Interviewer: A tyrosine stands out on one strand of this target, the DNA mismatch repair protein MutT from Bacillales, or possibly one domain of it.

The target reads: MKPRAGIILIQDGKLALIRRNKRGRTYYVVPGGGIEEGETKEEAALREAKEELGVEVQIVKEVATLYKERTHYYFLVEMKGGVFGTGEGEEMVNPSPQKGTYTPIWMDVFRLPRLSDFRPSEILPIVMNES

The starting 94-residue minibinder reads: MSKLEKLFEKVKPYAEKGGKGIILLRGKPLPYPLPSRAIIDWKAGNLTALLRENTVYIIDSKKDESVILIVKFENEEDAKKFIEEVKKADKELQ

Co-folded model of the target and the binder:
Amino acid sequence: MKPRAGIILIQDGKLALIRRNKRGRTYYVVPGGGIEEGETKEEAALREAKEELGVEVQIVKEVATLYKERTHYYFLVEMKGGVFGTGEGEEMVNPSPQKGTYTPIWMDVFRLPRLSDFRPSEILPIVMNES
Amino acid sequence: MSKLEKLFEKVKPYAEKGGKGIILLRGKPLPYPLPSRAIIDWKAGNLTALLRENTVYIIDSKKDESVILIVKFENEEDAKKFIEEVKKADKELQ
Repeated sequence: MKPRAGIILIQDGKLALIRRNKRGRTYYVVPGGGIEEGETKEEAALREAKEELGVEVQIVKEVATLYKERTHYYFLVEMKGGVFGTGEGEEMVNPSPQKGTYTPIWMDVFRLPRLSDFRPSEILPIVMNES
Repeated sequence: MSKLEKLFEKVKPYAEKGGKGIILLRGKPLPYPLPSRAIIDWKAGNLTALLRENTVYIIDSKKDESVILIVKFENEEDAKKFIEEVKKADKELQ
């Protein structure tokens, strides 16, 4: 399975997330996506930030690797430009019933431990440390 | 590359065979909550290995950066075996 790259973007005590609504369920995911052929994991992280959030970011450091059915890489990033919430990635502009909706949001980091469905929960300690 | 990252490449098959939720975290300082009480508390140089609730924690702590490997096993016996493989790999890298 294709590996994935995700980003951890924190500003003013808030974490950038994608709020998903799928089949009436709401859950929150760290922005990211599949690493494409010919693309480094770093390049994928930068591309996904632009596609999903509409922002240009700079990688500060790689902070986590999760080995599940596929490998997930996570990068701490800083915003360099763009306008949050203006992403025009395929899933943002062409939603489908099968995939549901993708809404970029800023969430107060202190709310994260109380969320019933924040994904991936394994990175929460890193988010708390870097906030 | 940290010592733990080098060790993980040697012991990865043992973690994947019996373990779940294999996580490699990097931080400075590493703020991951560690178990306060552990069945195993092994230390060698900058490495610490802890076992609690079938979960193995291997920590490589340095002044500048810490790396932690976390693997949850289905039973204590497999977790103990994994720690023994880490110890063996550590000796081989010496």

How do they meet?

Designer: Binder residues I22, L24 and R26 make backbone hydrogen bonds with the target's Y67, T65 and V63, pairing strand with strand. That tyrosine, Y67, also meets binder side chains, while a target helix running from E122 to N129 lines the site. Every structure and binding change here is computed from modelled interfaces, not measured.

Interviewer: After the swap R26W, does the binder hold the target more or less avidly?

Designer: Less avidly, the model predicts. The arginine forms a salt bridge with target E62 and rests against V63. Tryptophan cannot supply that charge, which may matter, though the mutant has no reliable pose to inspect.

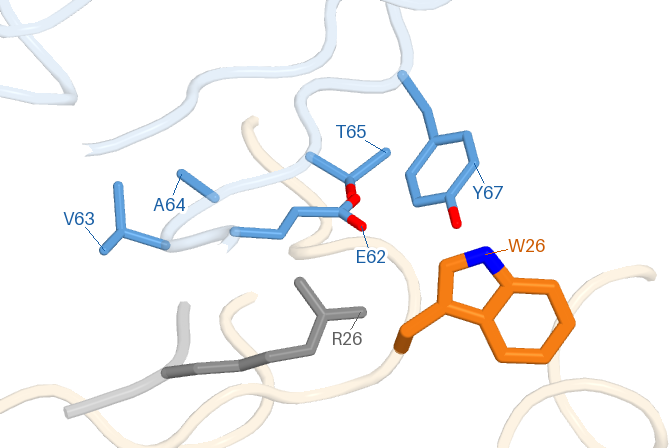
R26W laid onto the earlier design's pose near E62 and V63, with the old side chain gray, the new one orange and target residues blue. Dashes in these pictures mark polar contacts in a single prediction; the text counts only contacts that most of the models share.

Interviewer: Does R26V/P29Q make the association less stable?

Designer: Yes, it is predicted to be less stable. Valine gives up the salt bridge, and glutamine replaces a loop proline that only grazes target N129. The pose is uncertain, and the two effects cannot be separated.

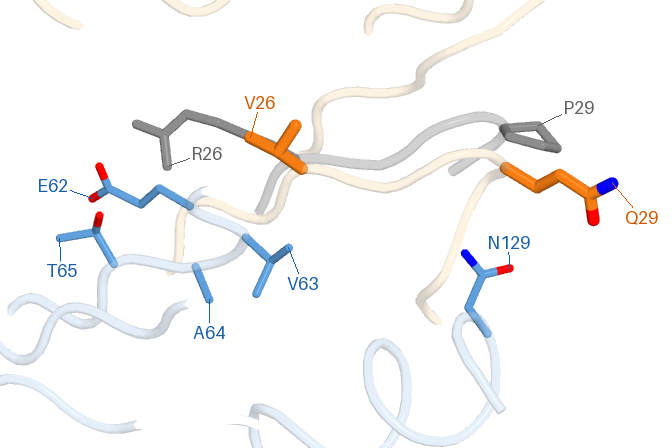
R26V/P29Q with target E62, V63 and N129.

Interviewer: Is L25H worse at binding than the incumbent, our best design so far?

Designer: Yes, far worse in the prediction. The leucine lies against target A64 and I126, bridging strand and helix. Polar histidine probably suits that greasy spot poorly, and no convincing complex emerges.

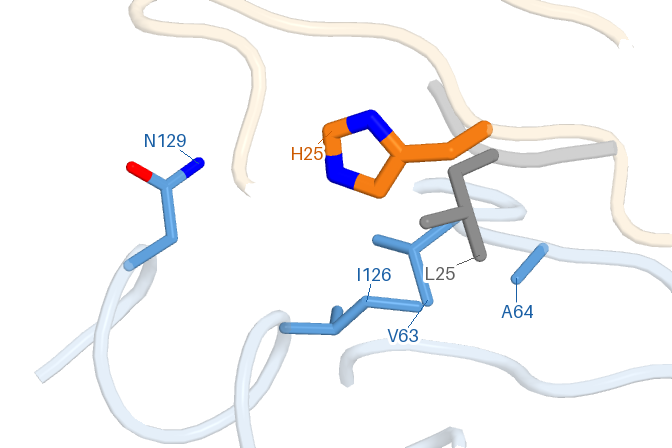
L25H with target A64 and I126.

Interviewer: Does F8R make this a weaker binder?

Designer: Yes, much weaker, as computed. F8 reaches from the binder's first helix to Y67. The mutant's placement is unreliable, but I suspect a charge is a poor substitute for a nonpolar ring there.

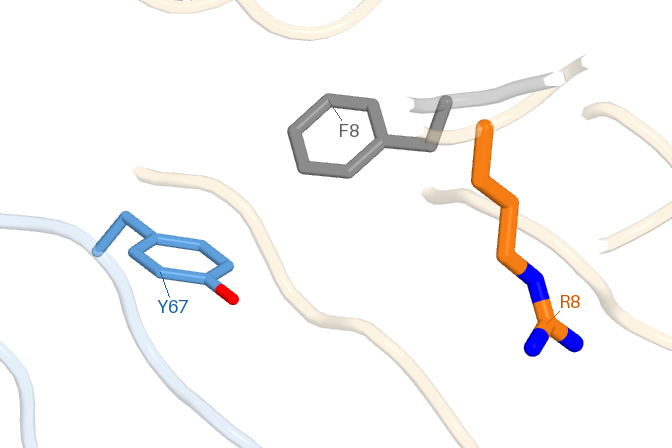
F8R with target Y67.

Interviewer: With I22D, is binding more or less avid?

Designer: Far less avid, the model suggests, and it settles on no pose. Besides its backbone bond, I22 presses its side chain against Y67. Aspartate offers little greasy surface, is costly to bury and generally favors strands less.

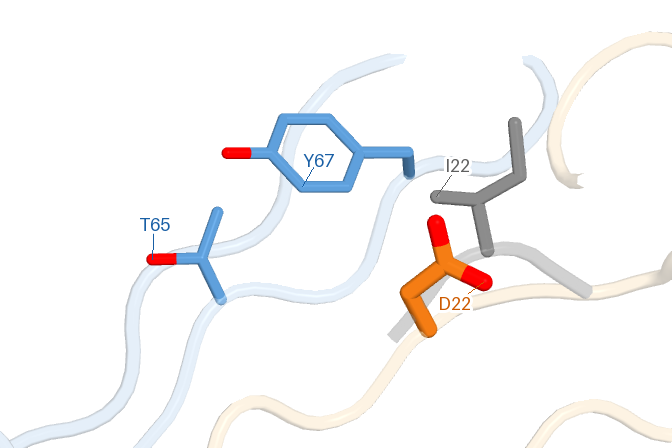
I22D with target T65 and Y67.

Interviewer: Does R26E destabilize the association?

Designer: Yes, the predicted loss is large. A negative charge replaces the positive partner of target E62. Repulsion is a reasonable inference, although there is no trustworthy structure to show it.

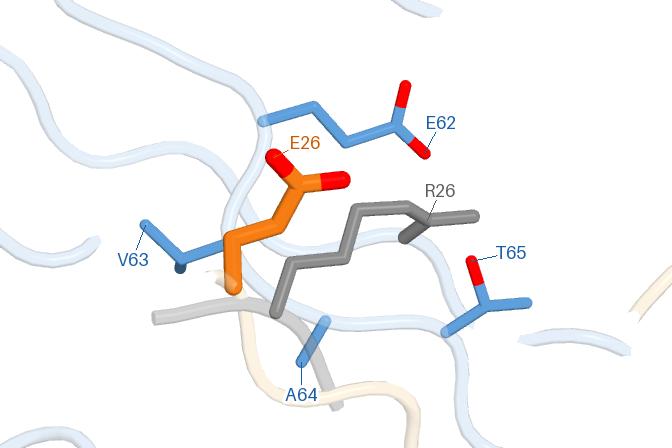
R26E with target E62 and V63.

Interviewer: Does the R26M mutant bind worse than the incumbent?

Designer: Yes, its expected binding is worse, again without a dependable pose. Methionine is long and flexible like arginine, but uncharged. In this starting design, removing the charge seems to hurt, and reversing it hurts more.

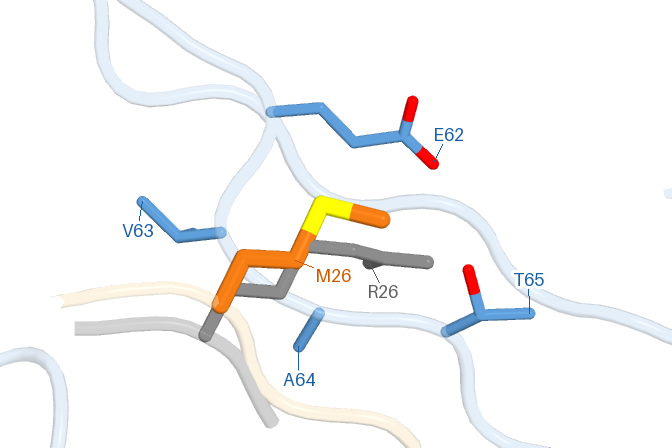
R26M with target E62 and V63.

Interviewer: Does L24K weaken the binder?

Designer: Yes, greatly, by prediction. L24 bonds to target T65 through its backbone, which lysine could also do. The mutant cannot be placed with confidence, and the contacts don't explain why.

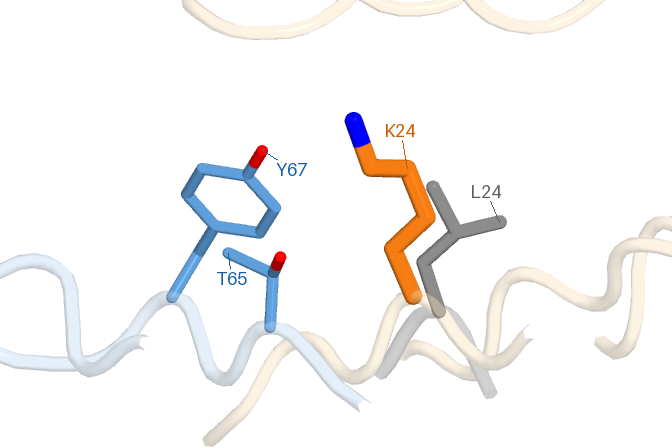
L24K with target T65 and Y67.

Interviewer: After P29G, does it bind more or less avidly?

Designer: Far more avidly, the model says, so this becomes the incumbent. The proline only brushes N129 and the glycine makes no lasting contact, but neighboring binder residue K28 gains a backbone hydrogen bond to N129. Glycine's flexibility plausibly lets the loop settle into that arrangement.

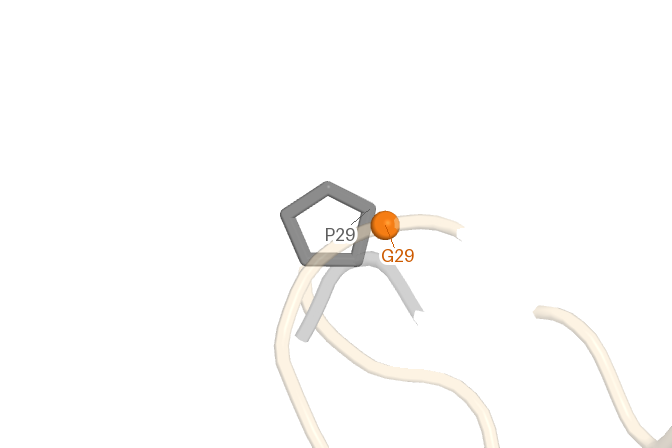
P29G, with no target residue close enough to draw.

Interviewer: On that new incumbent, does I22V make the association less stable?

Designer: Yes, computed stability falls. Valine keeps both the backbone bond and the packing with Y67. It is one carbon smaller, so it may fill the space less well, but the contacts don't show the difference.

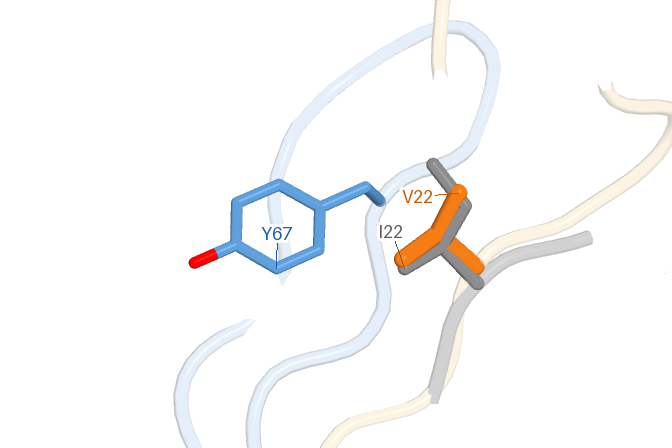
I22V with target Y67.

Interviewer: Is E16M/G21N worse at binding than the incumbent?

Designer: No, it is predicted to be better, and both swaps stay. On the binder's first helix, E16 has no steady contact, whereas methionine just reaches Y67. On the strand, N21 loses glycine's faint touch on Y67, and L25 slips off I126. More nonpolar surface near the tyrosine may help, but neither swap can be credited alone.

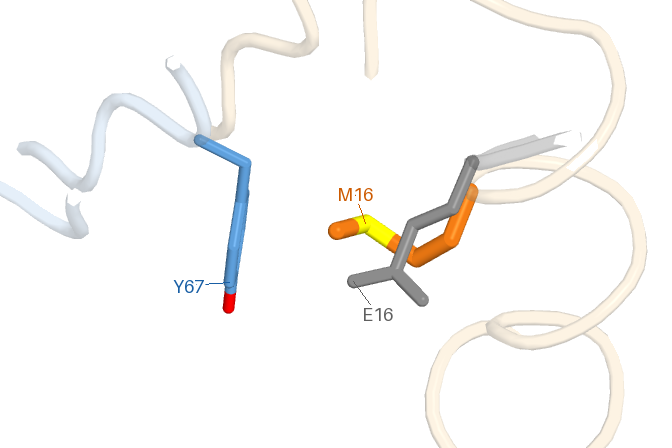
E16M with target Y67.

Interviewer: Does P31S make it a weaker binder?

Designer: No, a stronger one in the model, and it takes over as incumbent. The proline sits against N129, while serine only skims N129 and P125. Yet binder L30 now lies against I126 and N129, and L25 regains I126, although L25 leaves A64 and binder P33 leaves P125. Freeing the loop apparently lets the leucines fit the target helix better.

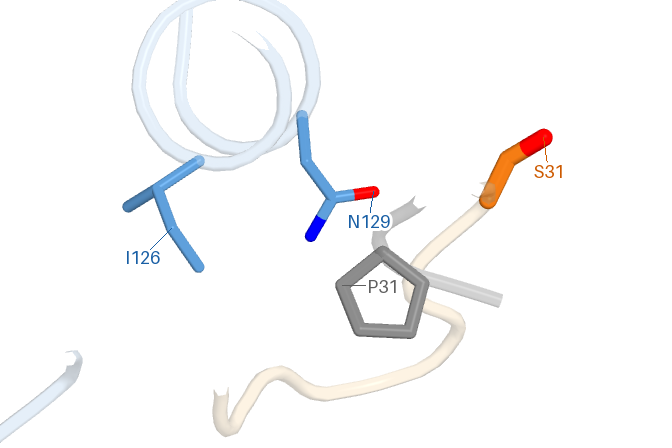
P31S with target I126 and N129.

Interviewer: After F8L/I22V, is binding more or less avid?

Designer: Less avid, according to the prediction. Both smaller side chains still meet Y67, and the backbone bond survives. Since I22V alone loses ground on an earlier incumbent, F8L's share is unclear.

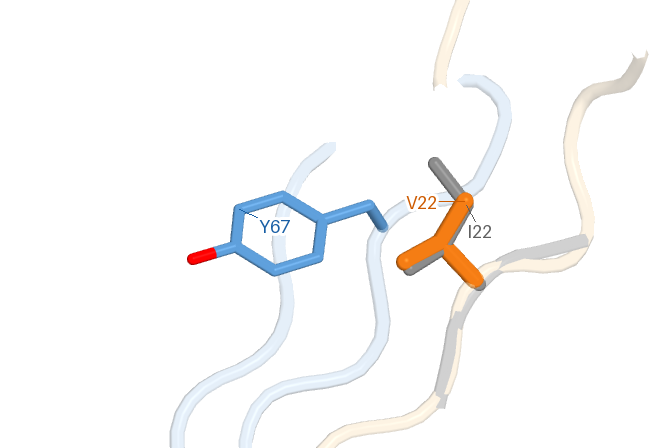
I22V, from the F8L/I22V mutant, with target Y67.

Interviewer: Does Y32W leave the association less stable?

Designer: Yes, less stable as modelled. Either ring in this binder loop rests on target P125, and aromatic rings often suit proline. Tryptophan's bulk or the missing hydroxyl could matter, but the contacts leave that unexplained.

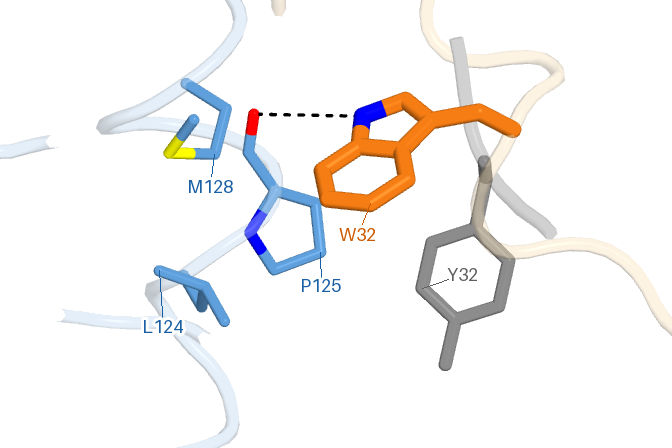
Y32W with target L124, P125 and M128.

Interviewer: Does I22Y/L25P bind worse than the incumbent?

Designer: Yes, far worse by the model's estimate, with no credible pose. The original residues cover Y67 and I126. Tyrosine may crowd the former, and proline tends to disrupt strands, so either swap could be responsible.

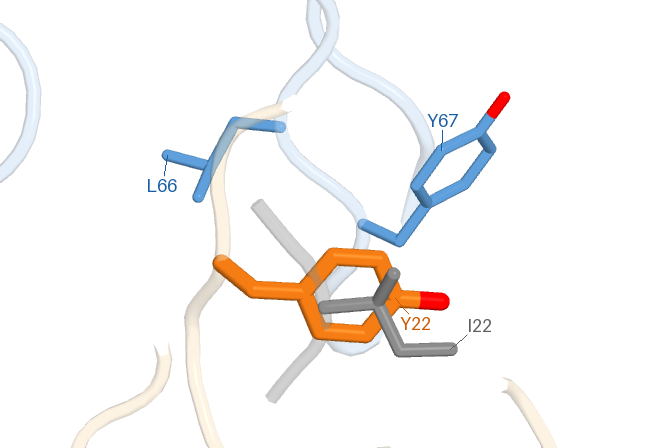
I22Y, from the I22Y/L25P mutant, with target L66 and Y67.

Interviewer: Does N21L/L25Q weaken binding?

Designer: Yes, predicted binding is much weaker. N21 lightly touches target Y67 and K68 in the incumbent, while L21 lies against E122. Q25 still meets I126. Binder K12 gains contact with Y67, and S31 replaces L30 against I126 and N129. Polar groups thus cover a greasy patch, a plausible cost that echoes L25H, though N21L may contribute.

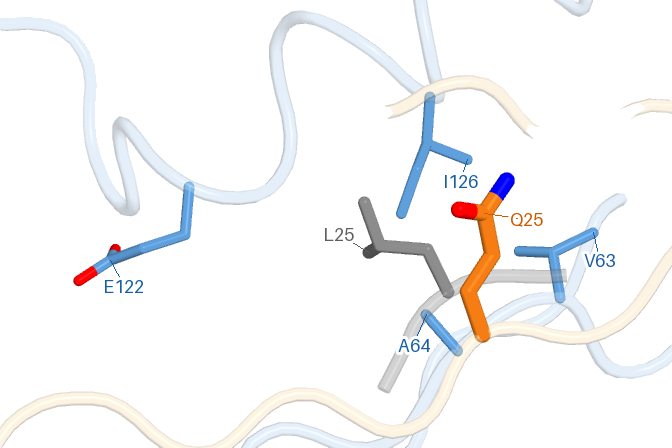
L25Q, from the N21L/L25Q mutant, with target A64, E122 and I126.

Interviewer: With I22V/L24K, does it bind more or less avidly?

Designer: Less avidly, the model predicts. Both backbone bonds persist, V22 stays against Y67, K24 adds packing on T65, and K12 reaches Y67. So lysine can fit the strand pairing in this background. I22V might account for the decline, leaving the lysine's effect uncertain.

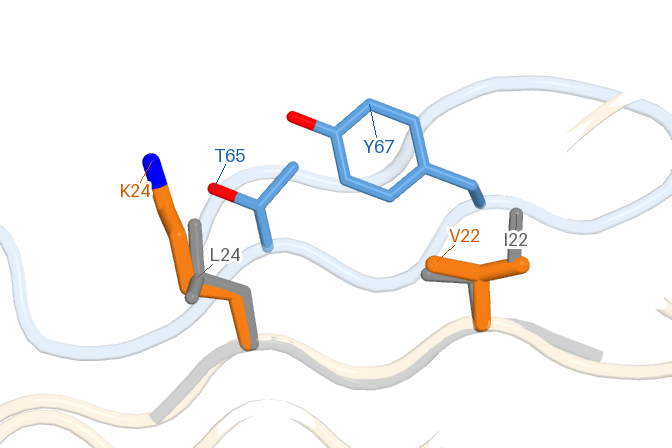
I22V/L24K with target T65 and Y67.

Interviewer: Which design comes out best overall?

Designer: The one carrying E16M/G21N/P29G/P31S, with a confidently modelled interface and far better predicted binding than the start.

Its sequence is: MSKLEKLFEKVKPYAMKGGKNIILLRGKGLSYPLPSRAIIDWKAGNLTALLRENTVYIIDSKKDESVILIVKFENEEDAKKFIEEVKKADKELQ

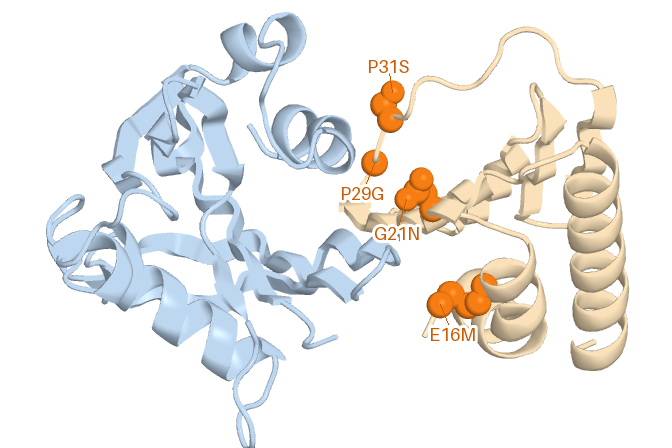
The final complex, with the target pale blue, the binder pale orange and side chains that differ from the start as orange spheres.

Interviewer: What does this target want from a binder?

Designer: The predictions favor a strand whose positions 22, 24 and 26 pair with target Y67, T65 and V63. Around Y67 they favor nonpolar side chains: F8, isoleucine rather than valine at 22, and perhaps M16. Binder I23 lies against L66 and E122. Arginine fares best among the residues tried at 26, although its salt bridge to E62 is absent from the final model, so charge may not be the whole reason.

On the target helix, they favor leucines at 25 and 30 against I126, and tyrosine rather than tryptophan at 32 against P125. Glycine at 29 and serine at 31 do better than prolines, seemingly by letting K28 and L30 engage the helix. They argue against charges at 8 and 22, an acid at 26, and polar residues or probably proline at 25, and they give no support for lysine at 24.